# Tuning a minibinder against a DinB-like protein

Our target is a DinB-like domain-containing protein from Bacteroidota.

Target sequence: MNIHSTIKTRENFIKLINDMTLDELNKIPEGFNNNIAWNFGHVIVTQQIICYKLSGQEMLVHDQLVEKYRKGTKPEAPISAKELEELKILSLSTLESFKNDLMAGSFTKYSEYTTSFGVTLKSIHEAVEFNGIHEGMHLGYAMALRKAVRA

Starting binder: SEEERERIFEEYAERLKGVPEDDLVKIFEIIGELIVLGFSADEIYEAAEEAGIPVPLVDWFLDDMFPPKEEKR

In silico complex, binder last:
């Protein structure tokens, strides 16, 4: 198992964010339900849920952050520059730690989880695969949001 | 106009067909643009299906971004 493509997806997400202003990242364009900042936080916390929490491992992000960005949430207030910097740091540090934890064999159990459309994750291997797809989807969506904000 | 709306839909559906099926970022950029333009979930499923994109993948994306619907995909 390797996560090279997911790391590249996160790096590209950071590049997109660095090319935009905080106001742009917080804007919810007409016709959308969230903003680019939310999508960035969402991929970070979702990876932690499906890889760490469902493996019975302590997540590397605080429960507060999870509650803010987990599936079913949306932006309630603009994020600050400080929170954005925290997310950028966590974006890469969580994957670096995950790579090391995978190599250490830390993920020996998995709580079966049926996704909202019916695919059931039964192992860390399936979680890694699905997460890569999920993060790519959200990066693509963030690129559409960028176009909408700048239109 | 409804004519202009259909022309725009066909343009985006054609763009989607031209994307390699493993370029998920580009696929979901185009799908995101359809959402911005106000196309329905059913229309988005139609475009994805015609482009050979697995409908369950699109459904997962839409469910992640929007409240679940009672109606079937």
């Amino acid at each position: 198992m390797n996560i090279h493509s997911t790391i590249k997806t996160r790096e590209n997400f950071i590049k997109l964010i660095n090319d935009m202003t905080l106001d742009e990242l917080n804007k919810i364009p007409e016709g959308f339900n969230n903003n680019i900042a939310w999508n960035f936080g969402h991929v970070i916390v979702t990876q932690q849920i499906i890889c760490y929490k469902l493996s019975g491992q302590e997540m590397l992000v605080h429960d507060q952050l999870v509650e803010k960005y987990r599936k079913g949430t949306k932006p309630e207030a603009p994020i600050s520059a400080k929170e954005l910097e925290e997310l950028k740091i966590l974006s890469l540090s969580t994957l670096e730690s995950f790579k090391n934890d995978l190599m250490a064999g830390s993920f020996t159990k998995y709580s079966e989880y049926t996704t909202s459309f019916g695919v059931t994750l039964k192992s860390i291997h399936e979680a890694v695969e699905f997460n890569g797809i999920h993060e790519g989807m959200h990066l693509g969506y963030a690129m559409a949001l960028r176009k909408a904000v700048r239109a | 106009s409804e004519e202009e709306r259909e022309r725009i839909f066909e343009e985006y559906a054609e763009r989607l067909k031209g994307v390699p099926e493993d370029d998920l970022v580009k696929i979901f950029e185009i799908i995101g643009e359809l959402i911005v333009l106000g196309f329905s979930a059913d229309e988005i499923y139609e475009a994805a299906e015609e482009a050979g994109i697995p409908v369950p993948l699109v459904d997962w994306f839409l469910d992640d971004m929007f409240p679940p619907k009672e109606e079937k995909r």

Every structure and every gain or loss in binding here is a computed prediction, unchecked by experiment.

## Around the target's Met137 and nearby histidines

We begin with a pair of mutations in the binder, Phe28→Ala and Phe66→Trp. Phe28, on helix 2, rests against the target's Met137, while Phe66, in a loop, touches the target's Asn33. The mutant ranks worse than the starting design, which remains our baseline. It cannot be placed reliably on the target, so we have no new contacts to read. Removing one ring may leave a hole, and enlarging the other may cause crowding, but this pair cannot tell us which matters.

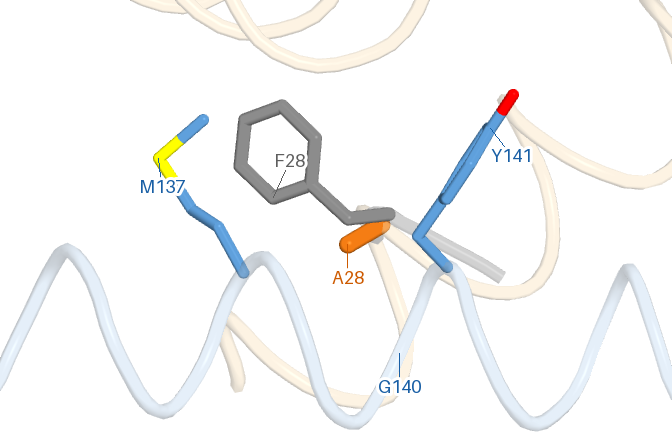
Phe28→Ala beside target Met137, Gly140 and Tyr141, with the old side chain gray, the new one orange and the target's residues blue. Dashes in these pictures mark polar contacts in a single prediction; some don't hold up in repeat predictions, and the text doesn't count them.

Now move to helix 4 for Asp64→Gln. The aspartate forms hydrogen bonds with the target's His42, His134 and His138. This mutant is inferior by the score, and its position on the target is uncertain. Glutamine is longer and uncharged, so perhaps the histidines prefer a carboxylate, although we have changed reach and charge together.

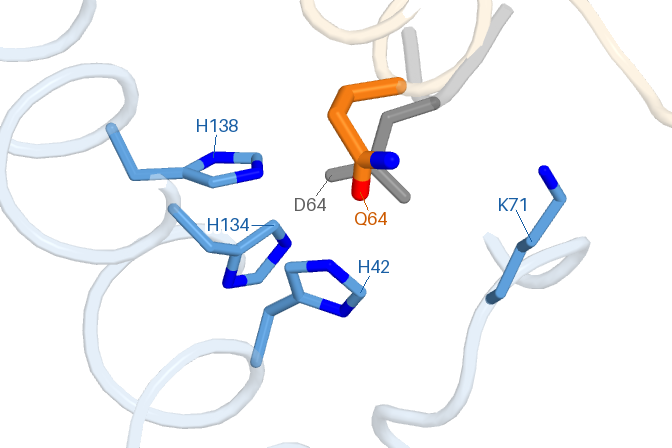
Asp64→Gln, laid onto the baseline's pose, with target His42, Lys71, His134 and His138.

One turn back along that helix, we try Phe61→Asp. The phenylalanine lies against the target's Met137 and Tyr141. The design ranks worse, and no dependable arrangement of the complex emerges. A likely reason is that a short, charged group cannot replace a broad nonpolar ring, and is costly to take out of water.

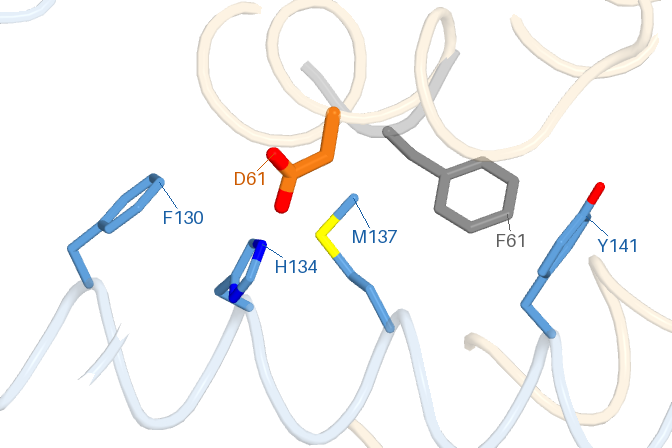
Phe61→Asp with target Phe130, His134, Met137 and Tyr141.

What about Phe28→Ala alone, taking away the ring that meets the target's Met137? It too ranks worse than the baseline, with no trustworthy placement. So this mutation is enough to do harm without any change at binder position 66, presumably because a methyl group covers too little of the methionine.

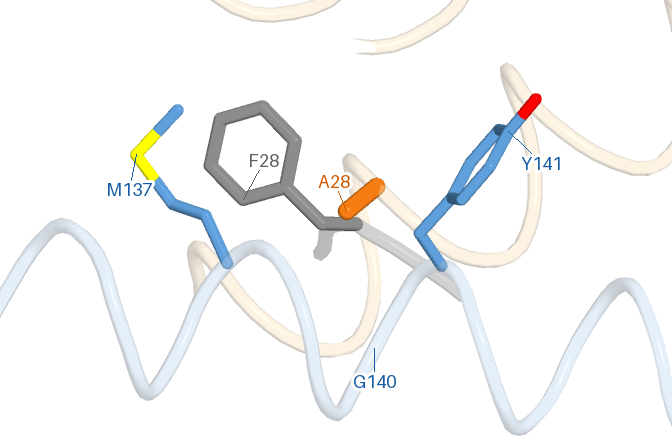
Phe28→Ala with target Met137, Gly140 and Tyr141.

## The target's loops and the adjoining helix

Our next mutant combines Val36→Ala on helix 2 with Asp59→Arg on helix 4. The valine touches the target's Phe32 and Ala148, while the aspartate has no consistent partner on the target. The modelled interface improves greatly, and both mutations enter the baseline.

Binder Ala36 keeps only the contact with Phe32, and Arg59 finds no lasting partner either. Elsewhere, binder Leu24 reaches target Met137, binder Ile35 meets target Tyr141, and the backbone of binder Trp60 forms a hydrogen bond with target Lys71. Meanwhile, binder Asp63 loses its salt bridge to that lysine, and binder Asp64 loses its bonds to target His42 and His134. The smaller side chain may let the helices settle differently, or the charge reversal may act at a distance. We cannot credit either mutation alone.

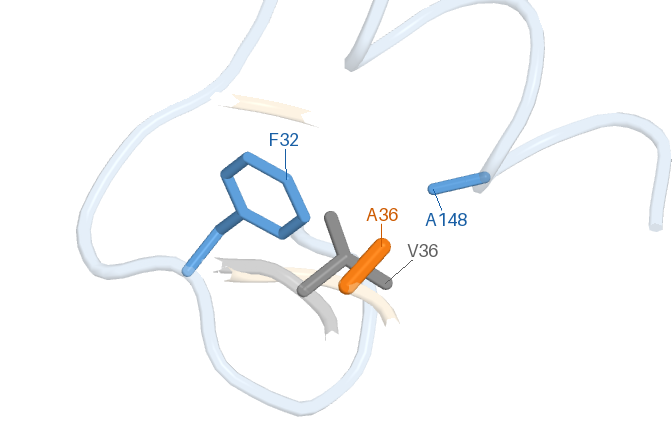
Val36→Ala with target Phe32 and Ala148.

From here we make Asp64→Glu. In this baseline, the aspartate forms a salt bridge with the target's Lys71 and lies against its Gly72, hydrogen bonding to the glycine's backbone. The mutant ranks better, and we carry it forward.

Glu64 bonds to target His42 while still touching Lys71. Binder Phe66 settles against the target's Gly31, Phe32 and Asn33, although binder Trp60 lets go of the lysine. The extra methylene probably helps the carboxylate reach the histidine. Glutamine has similar reach, which suggests that charge matters, but we tried it on a different baseline.

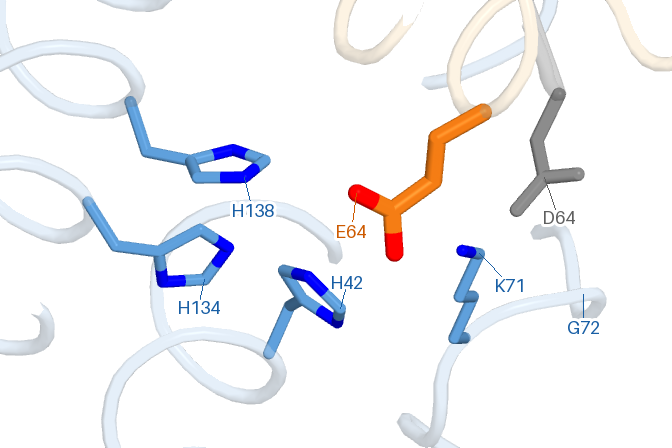
Asp64→Glu with target His42, Lys71, Gly72, His134 and His138.

Consider now Ile35→Tyr together with Phe61→His. Ile35, on helix 2, contacts the target's Phe32 and Tyr141, and Phe61 sits against the target's Met137, His138 and Tyr141. By the score, this pair is far inferior, and the binding geometry is unresolved. Tyrosine may be too bulky for its site, or histidine too polar for its own; we cannot separate the two.

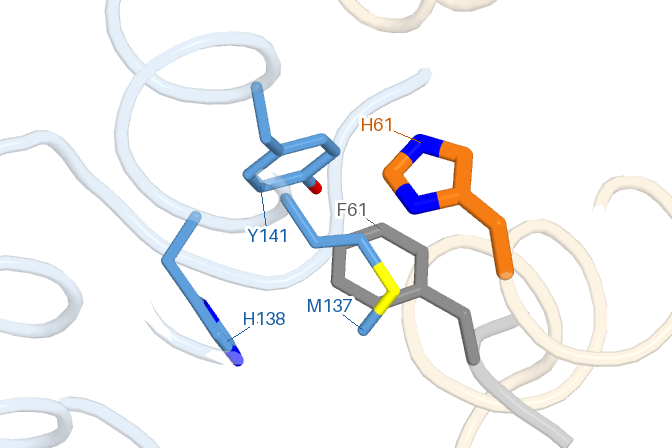
Phe61→His with target Met137, His138 and Tyr141.

At the end of helix 4 comes Met65→Val. The methionine stretches across the target's Trp38, His138 and Tyr141. Here the modelled interface improves, and valine joins the baseline.

Of those partners, Val65 retains only Tyr141. But look at its neighbour in the binder, Glu64, which leaves target Lys71, nestles against target His42 and His134, and gains a hydrogen bond to His134. We can infer that the shorter side chain gives the glutamate room among the histidines, and that this may outweigh the lost packing.

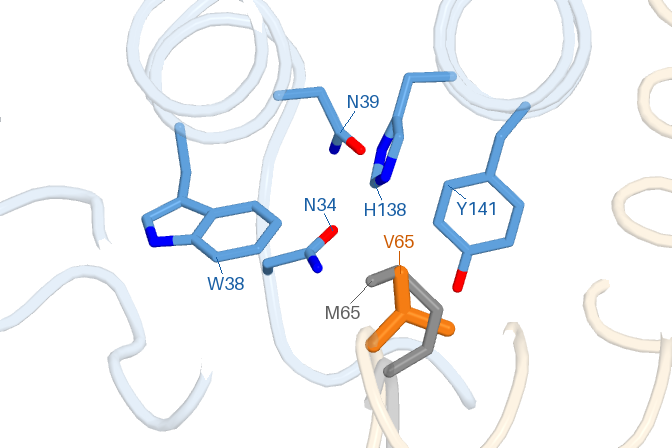
Met65→Val with target Asn34, Trp38, Asn39, His138 and Tyr141.

## Along the target's helix, from Gly136 to Lys147

We turn to Phe61→Asn, replacing the ring that covers the target's Met137, His138 and Tyr141. The result ranks far worse. Asn61 holds on to Met137 alone, binder Leu57 loses touch with that methionine, and binder Glu64 no longer fits closely against target His42 and His134. A small polar residue seems to leave this site underfilled, loosening its neighbours too.

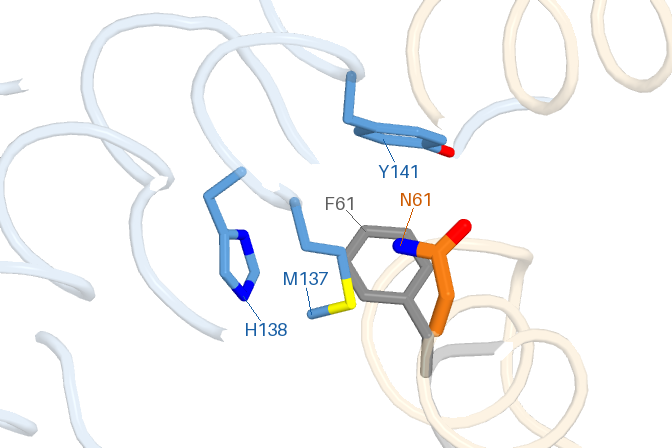
Phe61→Asn with target Met137, His138 and Tyr141.

The same exchange on helix 2 is Phe28→Asn, where the old ring leans on the target's Met137. The modelled interface deteriorates sharply, leaving no placement we can rely on. An amide needs hydrogen bonding partners, and a methionine side chain offers little of that. As with alanine, lost nonpolar surface is a plausible cause.

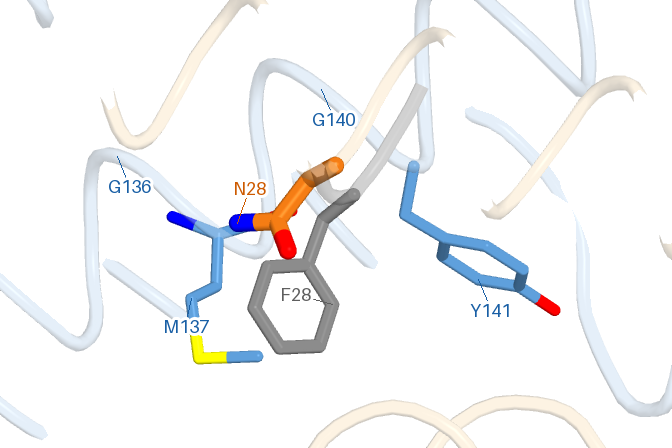
Phe28→Asn with target Gly136, Met137, Gly140 and Tyr141.

Next we pair Glu33→Tyr with Phe61→Arg. Glu33, on helix 2, lies along the target's Lys147 and forms a salt bridge with it; Phe61 meets the target's Met137, His138 and Tyr141. This mutant ranks far worse, and its contacts cannot be read with confidence. It removes a charge pair and also puts a charge into a largely nonpolar site. Either could be responsible.

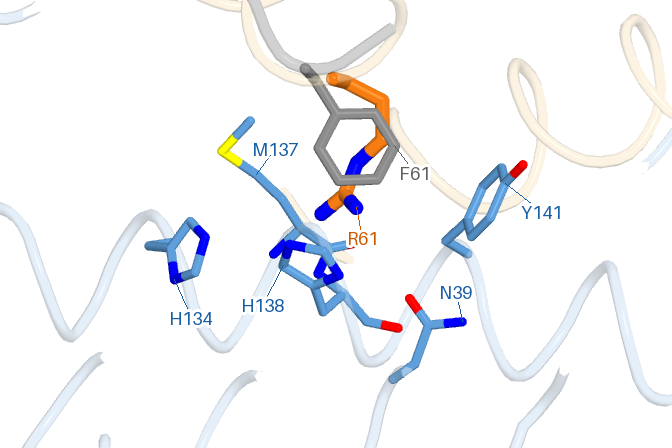
Phe61→Arg, laid onto the baseline's pose, with target Asn39, His134, Met137, His138 and Tyr141.

Staying within helix 2, take Val25→Leu and Glu33→Ala. The valine sits against the target's Gly136 and Leu139, and the glutamate pairs with its Lys147. We get a design that is far inferior by the score, without a settled position on the target. Leucine may be too long for such a close approach to glycine, and alanine cannot make the salt bridge. Neither explanation is tested alone.

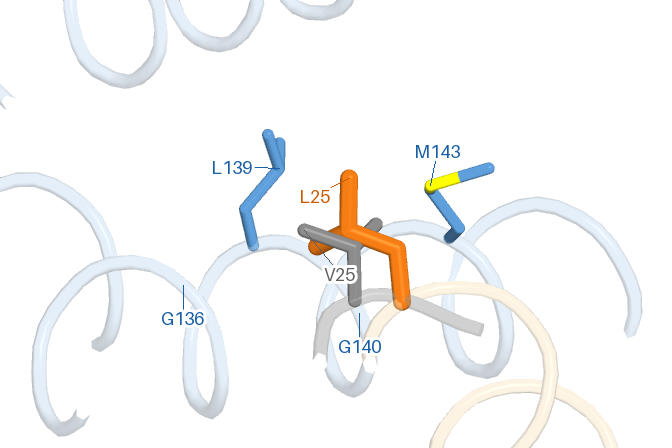
Val25→Leu with target Gly136, Leu139, Gly140 and Met143.

Suppose we add a ring on helix 2 and remove one on helix 4, with Glu29→Phe and Phe61→Val. Glu29 touches the target's Gly140 and Met143, while Phe61 touches its Met137, His138 and Tyr141. The combination ranks far worse.

Phe29 keeps the glutamate's partners and adds target Ala144 and Lys147, whereas Val61 reaches only Met137. The loss at position 61 would fit what we have seen there, though the new ring may contribute too. Notice that extra contacts in one place do not guarantee a better design.

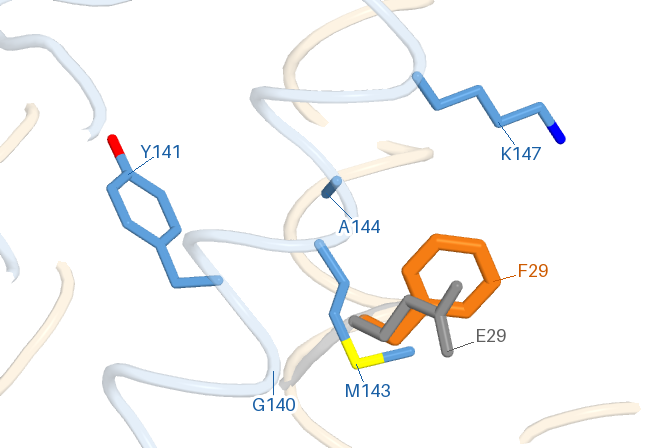
Glu29→Phe with target Gly140, Tyr141, Met143, Ala144 and Lys147.

With Phe61→Trp, we enlarge the ring facing the target's Met137, His138 and Tyr141. This mutant is inferior to the baseline by the score. Tryptophan touches the same residues, while binder Glu64 shifts its close contact from target His134 to His138. Those contacts do not clearly explain the result, though the extra bulk may disturb the glutamate.

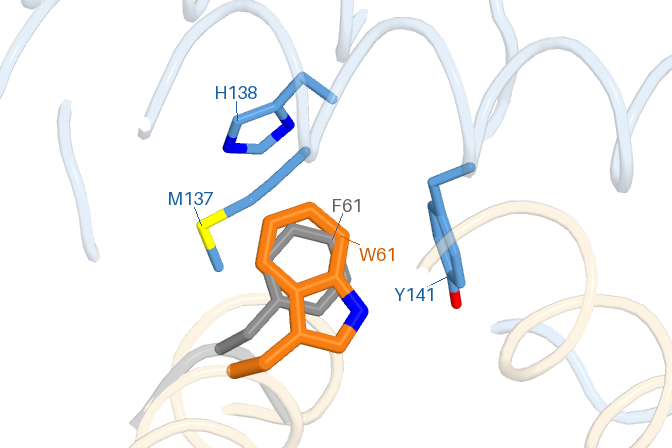
Phe61→Trp with target Met137, His138 and Tyr141.

Back on helix 2, Glu29→Val changes the residue lying over the target's Gly140 and Met143. The modelled interface deteriorates badly, and the binder's orientation becomes uncertain. Valine branches next to the backbone, which may fit poorly against the target's helix or strain the binder's own. The lost negative charge could also matter, with target Lys147 nearby.

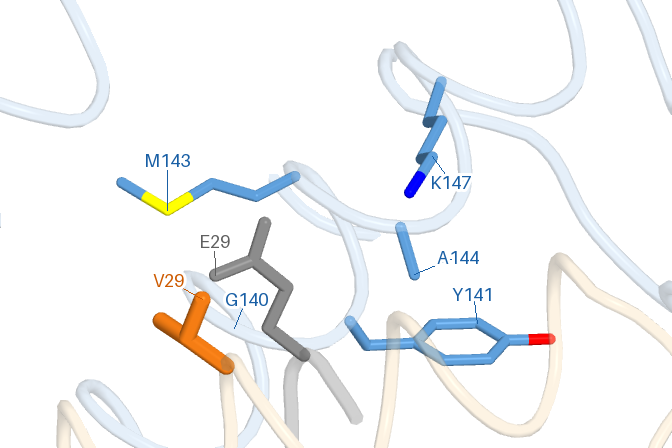
Glu29→Val with target Gly140, Tyr141, Met143, Ala144 and Lys147.

Now combine Phe28→Ile with Val65→Ala. The phenylalanine contacts the target's Met137, and the valine its Tyr141. Against the baseline, the pair ranks far worse. Ile28 touches target Met137, Gly140 and Tyr141, Ala65 still meets Tyr141, and binder Pro67 loses contact with target Gly72. These changes hardly account for so large a drop. Isoleucine may be a poor substitute for a flat ring, or alanine may be too small.

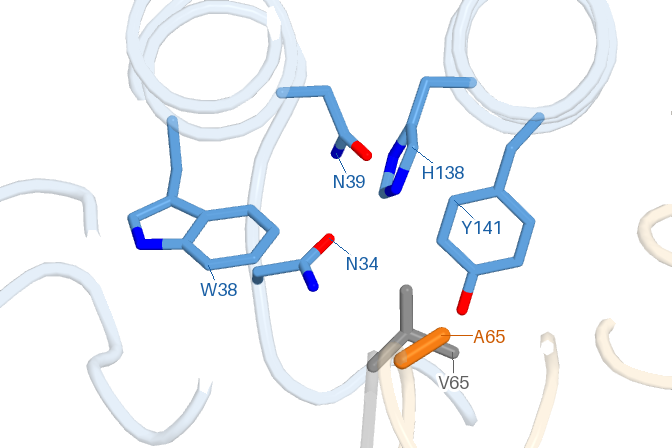
Val65→Ala with target Asn34, Trp38, Asn39, His138 and Tyr141.

## The whole interface

Our best design carries Val36→Ala, Asp59→Arg, Asp64→Glu and Met65→Val. It ranks far better than the start, and its interface is predicted with confidence.

Final sequence: SEEERERIFEEYAERLKGVPEDDLVKIFEIIGELIALGFSADEIYEAAEEAGIPVPLVRWFLDEVFPPKEEKR

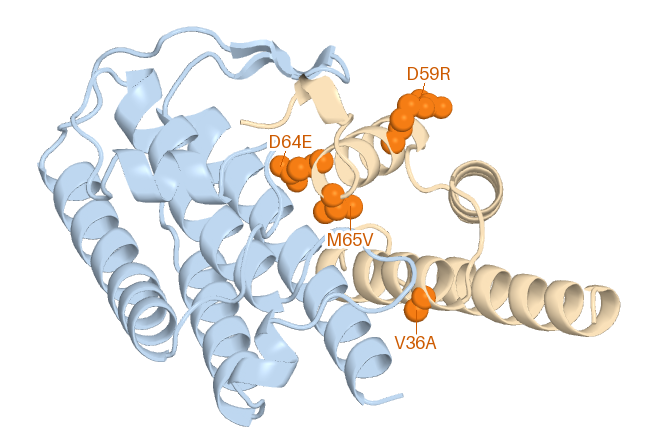
The final complex, with the target pale blue, the binder pale orange and the side chains that differ from the start as orange spheres.

So what does this target want? The predictions favor a nonpolar core around its Met137, with phenylalanine at binder positions 28 and 61. Binder Leu24, Leu57 and Trp60 surround the same methionine, though we never varied them. Beside that core, they favor glutamate at binder position 64, which in the final model forms hydrogen bonds with target His42, His134 and His138, and a compact valine next door at 65.

Toward the edges, the preferred model has binder Ile35, Ala36 and Phe66 meeting target Phe32, binder Val25 against target Gly136, and binder Glu33 paired with target Lys147. Our evidence for these positions, and for binder Arg59, comes only from double mutants. At binder position 29, glutamate is clearly favored over valine.

The predictions argue against small or polar replacements for either core phenylalanine, against a charge or a larger ring at 61, and against a neutral amide at 64. They favor side chains that fit alongside their neighbours, even when that means an individual residue touches less of the target.